The target is a bacterial ATPase AAA-type core domain-containing protein.

Target sequence: MFSNRFGKKAIYLLDEPEAALSPARQLAFLQIIKELEQEAQFIIATHSPILLGYPHAQIIDFDARPIRETRYEDTMHYIITRRFLENRSKMLQELFDEGDE

Starting nanobody, numbered sequentially along the chain: EVQVVESGGGLVQPGGSLRLSCAASGFTSDVPPDVIGWYRQAPGNQHERVAIILFDGTTFYPDSVKGRFTISRDNAKNTGYLQMNSLKSEDTAVYYCATIVFGEDGSVITYWGQGTQVTVSS

A model of the two together, with the target as the first chain:
């Protein structure tokens, strides 16, 4: 019987892993992260609103001055993506100046 | 039908090496598996993950095999490999390959092979 004790966890650095993954496959990848995190710590550089949404993830905003931790709902990735998905036609009209006419 | 077949097991002396292969076939599309893992089970024990390789090439090994085992993959052949060096009697087990596919609906599907026996004995 192997021990349930945790020693040192391995640390894995991932750089934009979502680049190779569709949104659905990004969701599947979260399940793999969940299985592996008991034995490893993941540090992920990402622009994905899906990967950023991993439950209880600490999110560091490197564009903030000073650099700071942020909540998922306060990330520009979440805010812009949510707005676009909920208001696609209106947002595109504003971007292309079609609403002036 | 998806099939996963391990090969390369056998009897080896302590300090020796073996290379396991994991060939996967029968997927409905020609995309390689997203994750390949190697697991082992000795009698009376639960499965132990001994190596995993992600779609981006990132690998993970527990301390028990780190530095001795190396996982790799050949996506063109849908084949995974486990190079096992400096084998110890504690490595005696049945070794199973898992090929893991991320579904287009967000599901995770694992296909297991039948296992290959590795015995490390004088």
């Amino acid at each position: 019987m192997f021990s349930n004790r945790f020693g040192k966890k391995a640390i894995y650095l991932l750089d934009e892993p979502e680049a190779a993954l569709s949104p659905a496959r990004q969701l599947a990848f979260l399940q793999i992260i969940k299985e592996l995190e008991q034995e490893a710590q993941f540090i992920i550089a990402t622009h994905s609103p899906i990967l950023l949404g991993y439950p209880h993830a600490q999110i560091i905003d490197f564009d903030a001055r000073p650099i700071r931790e942020t909540r998922y709902e306060d990330t520009m990735h979440y805010i812009i993506t949510r707005r676009f998905l909920e208001n696609r036609s209106k947002m595109l009209q504003e971007l292309f100046d079609e609403g002036d006419e | 039908e998806v099939q996963v077949v391990e090969s390369g097991g056998g009897l080896v002396q302590p300090g020796g090496s073996l290379r396991l292969s994991c060939a996967a076939s029968g997927f409905t599309s020609d995309v390689p598996p997203d994750v390949i893992g190697w697991y082992r089970q000795a009698p009376g024990n639960q499965h132990e993950r001994v190596a995993i390789i992600l779609f981006d090439g990132t690998t993970f090994y527990p301390d028990s095999v780190k530095g001795r085992f190396t996982i790799s993959r050949d996506n063109a052949k849908n084949t995974g490999y486990l190079q096992m060096n400096s084998l110890k009697s504690e490595d005696t087990a049945v070794y199973y390959c898992a090929t893991i596919v991320f579904g287009e609906d967000g599901s995770v599907i694992t296909y297991w092979g039948q296992g290959t026996q590795v015995t490390v004995s004088s």

None of these binders was made or tested; every structure and binding outcome is a computed prediction.

Problem: The first mutant makes F55V in the starting nanobody, our initial parent. Binder Phe55, in CDR2, rests against target Pro17, Leu21 and Phe29. Is F55V predicted to improve binding, or is it a liability?

Solution: It's a severe predicted liability. The mutant has no reliable modelled pose, so its contacts cannot be read. Valine is probably too short to cover the hydrophobic patch beneath the phenyl ring. Phe55 stays.

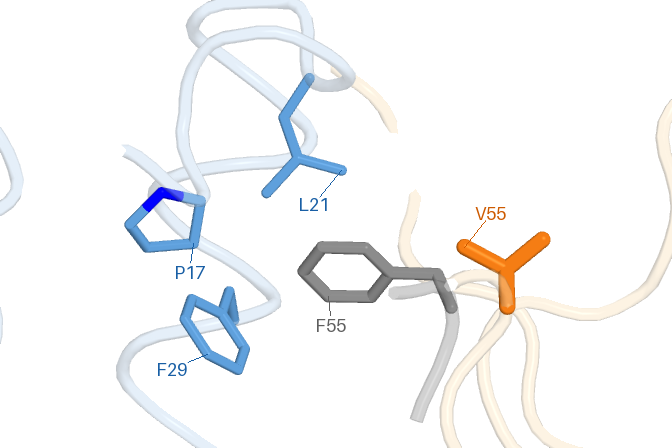
F55V overlaid on the parent's pose, with the old side chain gray, the new one orange, and target Pro17, Leu21 and Phe29 blue. Dashes in these pictures mark polar contacts in a single prediction; the text follows the consensus of the predictions, so the two can differ.

Problem: Binder Gly106, in CDR3, makes a backbone hydrogen bond to target Gln31. Which label fits the predicted effect of G106A: beneficial, detrimental or neutral?

Solution: Beneficial. Ala106 keeps the hydrogen bond and adds contact with Leu27 on a target helix. Its methyl group likely buries a little more nonpolar surface without crowding. This mutant becomes the parent.

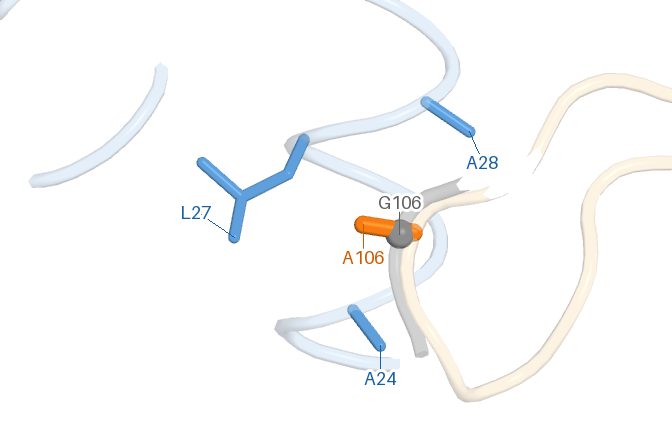
G106A beside target Ala24, Leu27 and Ala28.

Problem: Binder Ala106 now touches target Leu27 and hydrogen-bonds to Gln31. Does A106I reduce how well the binder is predicted to hold on?

Solution: Yes, the predicted hold is reduced. Ile106 keeps both interactions and reaches target Ala24, but binder Phe60 loses contact with target Glu39. The branched side chain may shift the whole binder, so extra local contact need not be a net gain. Ala106 stays.

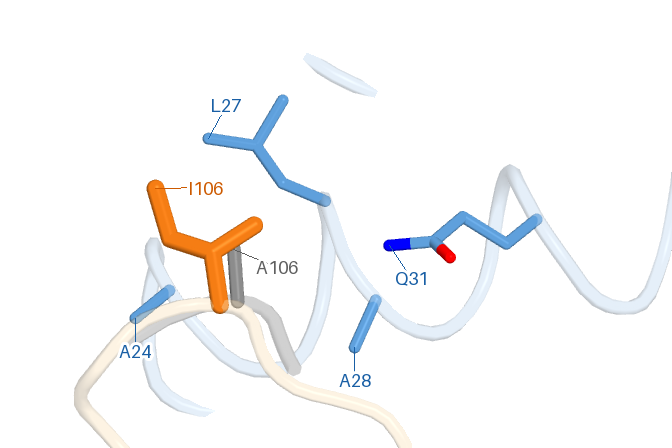
A106I with target Ala24, Leu27, Ala28 and Gln31.

Problem: Return to binder Phe55 and its target partners Pro17, Leu21 and Phe29. Would you expect F55R to loosen the hold?

Solution: Yes, the modelled hold loosens. Arg55 gives up that packing and sits near target Arg25. Elsewhere, binder Phe60 trades target Ala10, Glu39 and Ala40 for Phe42, and binder Phe102 gains a backbone hydrogen bond to Arg25. Lost hydrophobic contact and repulsion between positive charges probably outweigh these gains. The parent stands.

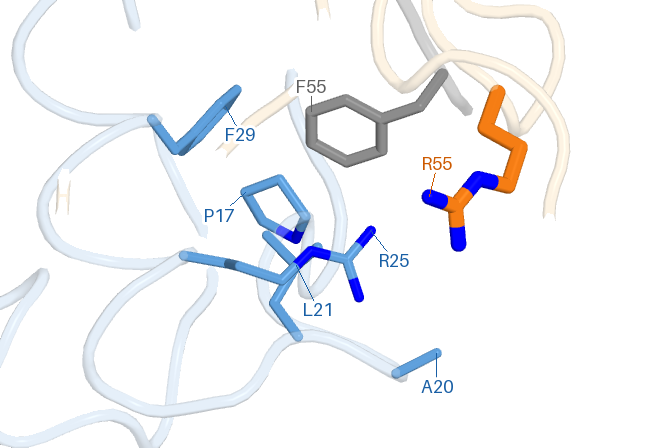
F55R among target Pro17, Leu21, Arg25 and Phe29.

Problem: Binder Asp34, in CDR1, forms a salt bridge with target Arg25. Binder Phe60, in CDR2, lies against target Ala10, Tyr12, Glu39 and Ala40, with a backbone hydrogen bond to Tyr12. What's the predicted effect of D34I with F60Y?

Solution: Strongly negative. No dependable pose emerges. Isoleucine cannot form the salt bridge, and tyrosine's hydroxyl may be awkward to accommodate, but their effects cannot be separated. Neither edit is kept.

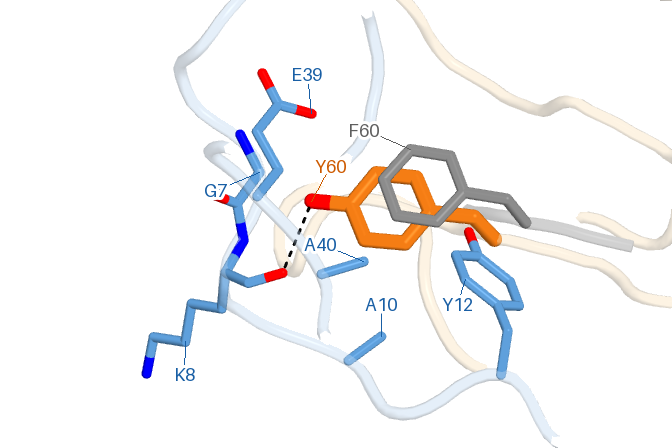
F60Y near target Ala10, Tyr12, Glu39 and Ala40.

Problem: Binder Leu54, in CDR2, touches target Phe29. Binder Glu104, in CDR3, hydrogen-bonds to target Ser22 and leans on Arg25. Do L54F and E104D together make the binder stick better?

Solution: No, predicted binding is worse. Phe54 spreads across target Phe29, Ile32 and Leu36, while the shorter Asp104 loses the hydrogen bond and only grazes target Ser22, Ala24 and Arg25. That loss may outweigh the new packing, or the ring itself may fit poorly. Both edits are dropped.

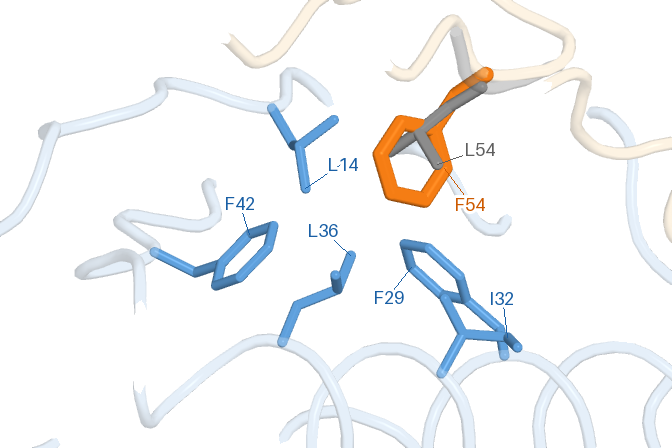
L54F with target Leu14, Phe29, Ile32, Leu36 and Phe42.

Problem: This mutant combines F60I and G103R. Binder Phe60 contacts target Ala10, Tyr12, Glu39 and Ala40, while binder Gly103, in CDR3, just brushes target Ala24 and Arg25. Does the pair improve binding, or is it a liability?

Solution: It improves predicted binding. Ile60 settles against Tyr12 and Phe42 on the target's strands, giving up the ring's other contacts and the backbone hydrogen bond to Tyr12. Arg103 remains as marginal as the glycine, and binder Ala106 gains contact with target Ala24. Isoleucine may suit the strand surface better, or arginine may influence the shape of CDR3; neither can be credited alone. Both edits enter the parent.

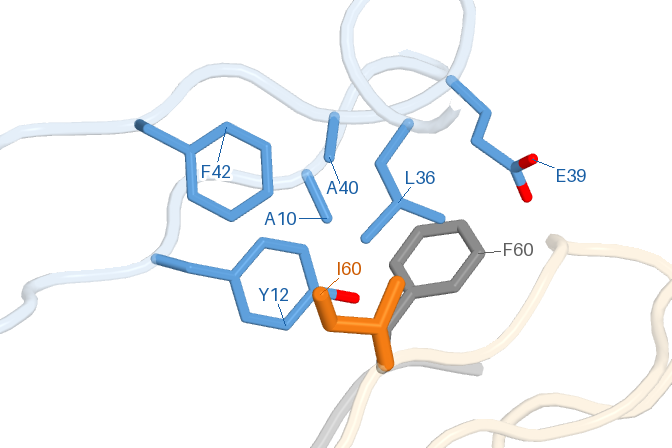
F60I among target Ala10, Tyr12, Glu39, Ala40 and Phe42.

Problem: Binder Phe55 still covers target Pro17, Leu21 and Phe29. Choose a label for F55I: beneficial, detrimental or neutral?

Solution: Detrimental, by prediction. Ile55 retains only Leu21. Hydrophobic character alone seems insufficient here, and the broad, flat ring probably spans the patch better. Phe55 stays.

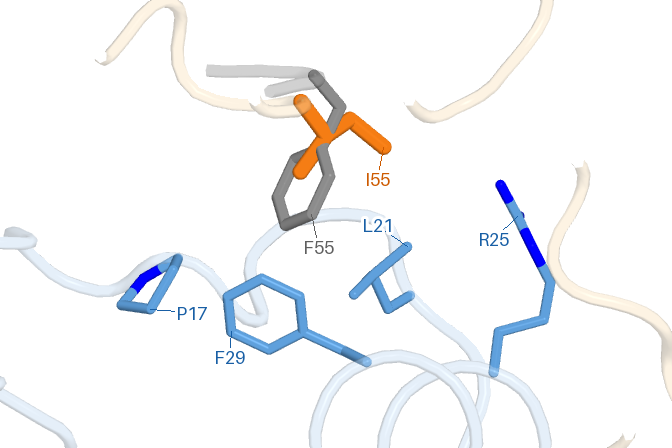
F55I beside target Pro17, Leu21, Arg25 and Phe29.

Problem: In CDR3, binder Phe102 nestles among target Leu21, Arg25, Ala28, Phe29 and Ile32, while binder Ser107 skims target Ala28 and Gln31. Do F102W and S107F together reduce the hold?

Solution: Yes, the predicted hold is greatly reduced, and the binder cannot be placed with confidence. Tryptophan may overfill a site that phenylalanine already fits, although the added bulk at 107 could also be responsible. The parent is unchanged.

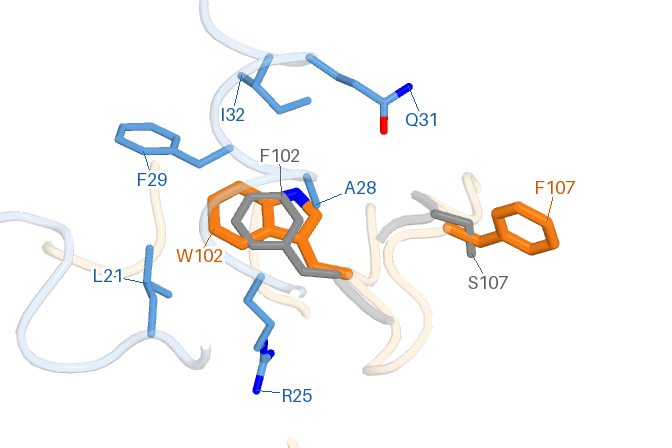
F102W and S107F with target Leu21, Arg25, Ala28, Phe29, Gln31 and Ile32.

Problem: Binder Ser107 has only glancing contact with target Ala28 and Gln31. Would you expect S107I to loosen the hold?

Solution: Yes, the computed hold loosens. Ile107 finds no lasting partner on the target, and binder Phe102 loses target Leu21. A branched residue here may disturb CDR3 while burying nothing in return. Ser107 stays.

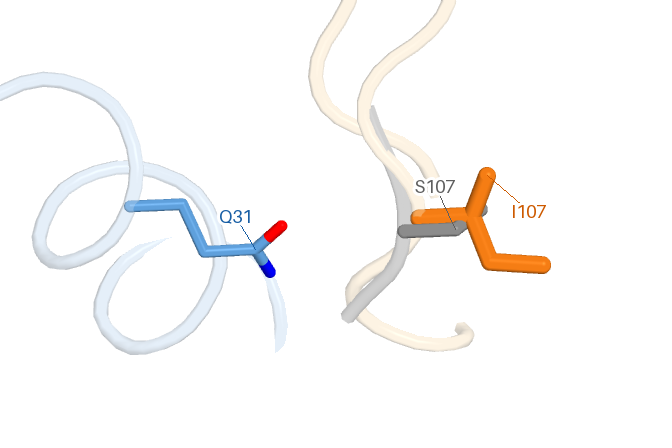
S107I near target Gln31.

Problem: In the current parent, binder Leu54 only lightly meets target Leu14, Phe29 and Ile32. Binder Val108, in CDR3, sits against target Ala28 and Gln31. What's the predicted effect of L54Q with V108A?

Solution: Strongly negative, with no trustworthy pose to inspect. Alanine may leave a gap against the helix, and glutamine may bring a polar group into hydrophobic surroundings. Either could account for the result, and neither is kept.

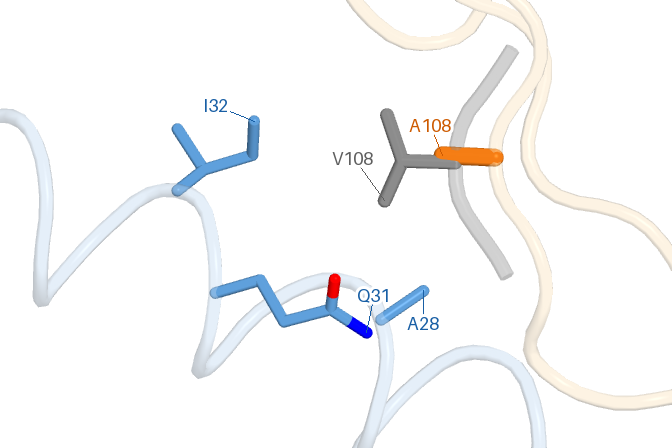
V108A overlaid on the parent's pose, with target Ala28, Gln31 and Ile32.

Problem: Binder Asp34 pairs with target Arg25, and binder Phe55 lies on target Pro17, Leu21 and Phe29. Do D34Q and F55E make the binder stick better?

Solution: No, predicted binding is far worse, and the binder's placement is uncertain. Glutamine removes the charge that forms the salt bridge, while glutamate offers a charge to a nonpolar patch. Both plausibly hurt, in unknown proportions. The parent stands.

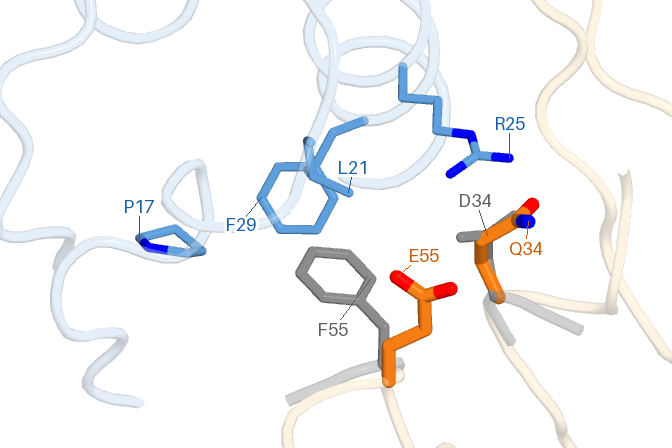
F55E and D34Q with target Pro17, Leu21, Arg25 and Phe29.

Problem: Binder Ile52, in CDR2, contacts target Leu36, and binder Val108 contacts target Ala28 and Gln31. Does I52M with V108W improve binding, or is it a liability?

Solution: It's a large predicted liability. Met52 still meets Leu36, while Trp108 leaves Ala28 and lies along target Gln31, Ile32 and Glu35. These contacts do not explain so large a drop. Strain from the bulky indole or methionine's flexibility might contribute. Both edits are discarded.

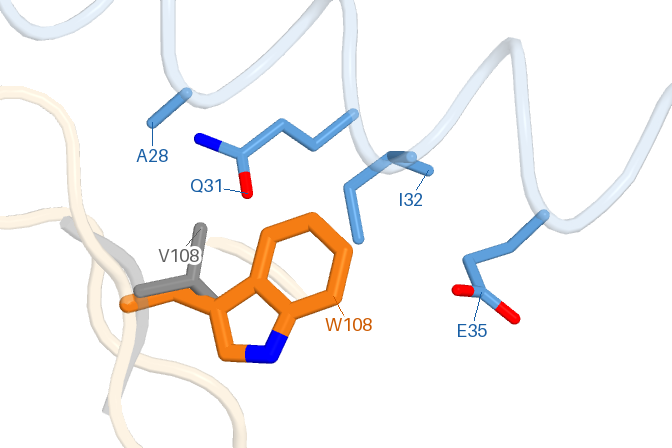
V108W beside target Ala28, Gln31, Ile32 and Glu35.

Problem: Binder Phe102 engages target Leu21, Arg25, Ala28, Phe29 and Ile32. Binder Ala106 touches target Ala24 and Leu27 and hydrogen-bonds to Gln31. Which label fits F102K with A106R: beneficial, detrimental or neutral?

Solution: Heavily detrimental in the prediction, which gives no credible pose. The edits put long, positive side chains at largely nonpolar sites near target Arg25. Lost packing and charge repulsion are likely causes, though neither edit is tried alone. The parent remains.

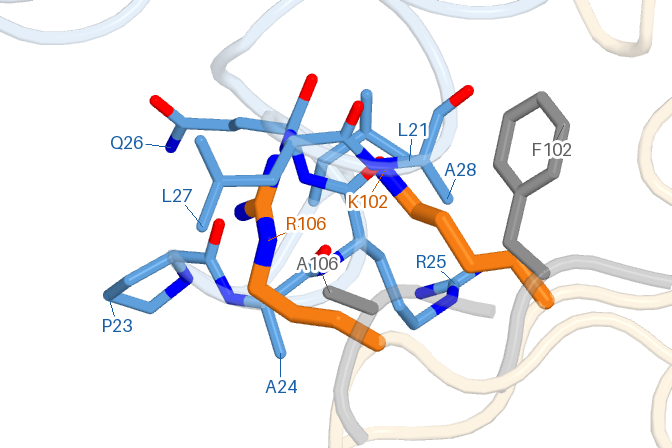
F102K and A106R overlaid on the parent's pose, with target Leu21, Ala24, Arg25, Leu27 and Ala28.

Problem: In CDR2, binder Asp56 scarcely reaches target Leu14, and binder Thr59 only brushes target Tyr12. Do D56T and T59A reduce the hold?

Solution: No, the predicted hold becomes firmer. Thr56 now rests against Leu14, while Ala59 remains at the fringe of Tyr12. Replacing a carboxylate with a neutral, methyl-bearing side chain beside leucine is a plausible reason, but T59A may contribute too. Both edits join the parent.

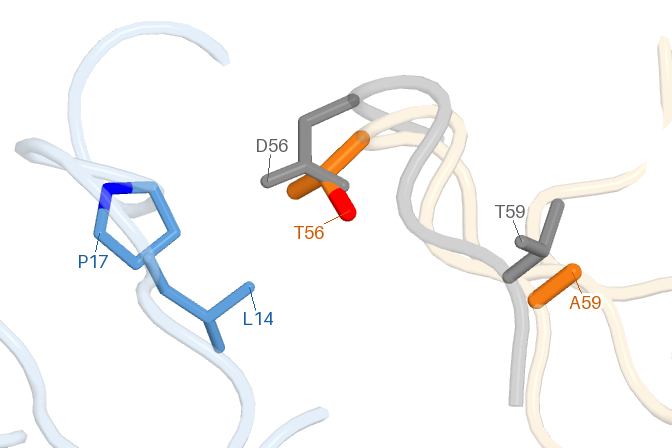
D56T and T59A with target Leu14 and Pro17.

Problem: Binder Ile60 sits against target Tyr12 and Phe42. Would you expect I60W to loosen the hold?

Solution: Yes, the modelled hold loosens. Trp60 keeps Tyr12 but exchanges Phe42 for target Glu39, and binder Phe102 gains a backbone hydrogen bond to target Arg25. The indole is probably too large to settle where isoleucine does. Ile60 stays.

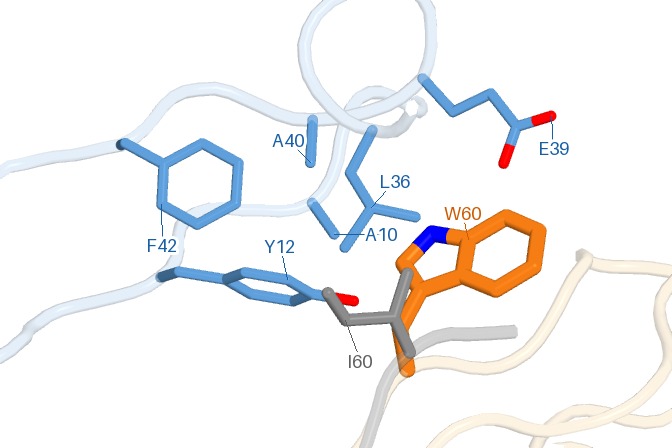
I60W among target Tyr12, Leu36, Glu39 and Phe42.

Problem: Binder Thr58, in CDR2, leans on target Tyr12. Binder Ala106 contacts target Ala24 and Leu27, with its backbone hydrogen-bonded to Gln31. What's the predicted effect of T58S with A106G?

Solution: Negative. Ser58 only grazes target Tyr12 and Leu14, and Gly106 keeps the hydrogen bond but loses the packing. Each edit removes a methyl group. The earlier gain from G106A alone suggests that reversing it explains at least part of the loss; the share of T58S is unknown. Neither is kept.

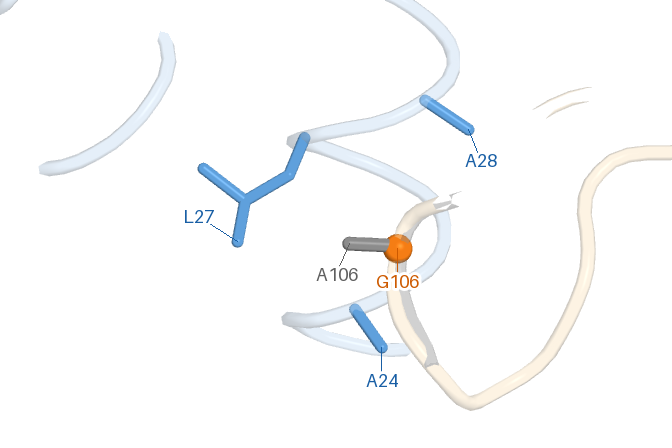
A106G beside target Ala24, Leu27 and Ala28.

The best design carries D56T, T59A, F60I, G103R and G106A. It is predicted to bind far better than the starting nanobody, with a confidently modelled interface.

Its sequence: EVQVVESGGGLVQPGGSLRLSCAASGFTSDVPPDVIGWYRQAPGNQHERVAIILFTGTAIYPDSVKGRFTISRDNAKNTGYLQMNSLKSEDTAVYYCATIVFREDASVITYWGQGTQVTVSS

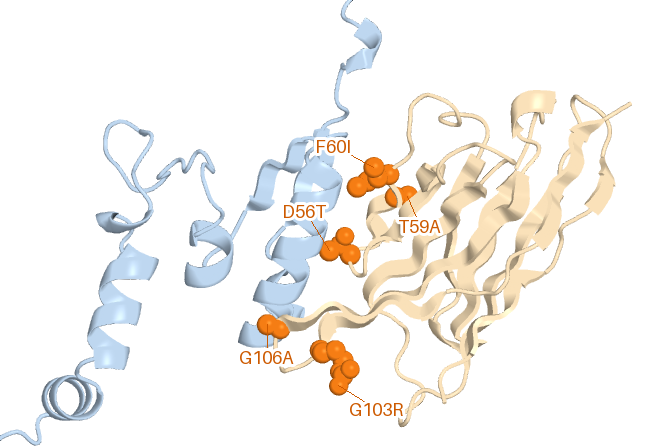
The whole final complex, with the target pale blue, the binder pale orange, and side chains that differ from the start as orange spheres.

What does this target want from a binder? The predictions favor closely fitted hydrophobic side chains. Binder Phe55 spans target Pro17, Leu21 and Phe29, and every replacement tried fares worse. Binder Phe102 covers target Arg25, Ala28, Phe29 and Ile32, although its replacements come only in paired edits. Along the same helical surface, modest sizes are favored: alanine at binder position 106 against target Ala24 and Leu27, valine at 108 against Ala28 and Gln31, and isoleucine at 52 against Leu36.

On the target's strands, the predictions favor compact, branched residues, with binder Thr56, Thr58 and Ile60 covering target Leu14, Tyr12 and Phe42. The best design also retains its polar partners: binder Asp34 and framework Arg49 form salt bridges with target Arg25 and Glu39, respectively, while binder Glu104 and the Ala106 backbone hydrogen-bond to target Ser22 and Gln31.

The predictions argue against charges on the hydrophobic patches, tryptophan where a smaller residue already fits, isoleucine at binder positions 106 or 107, and trimming side chains that already reach the target.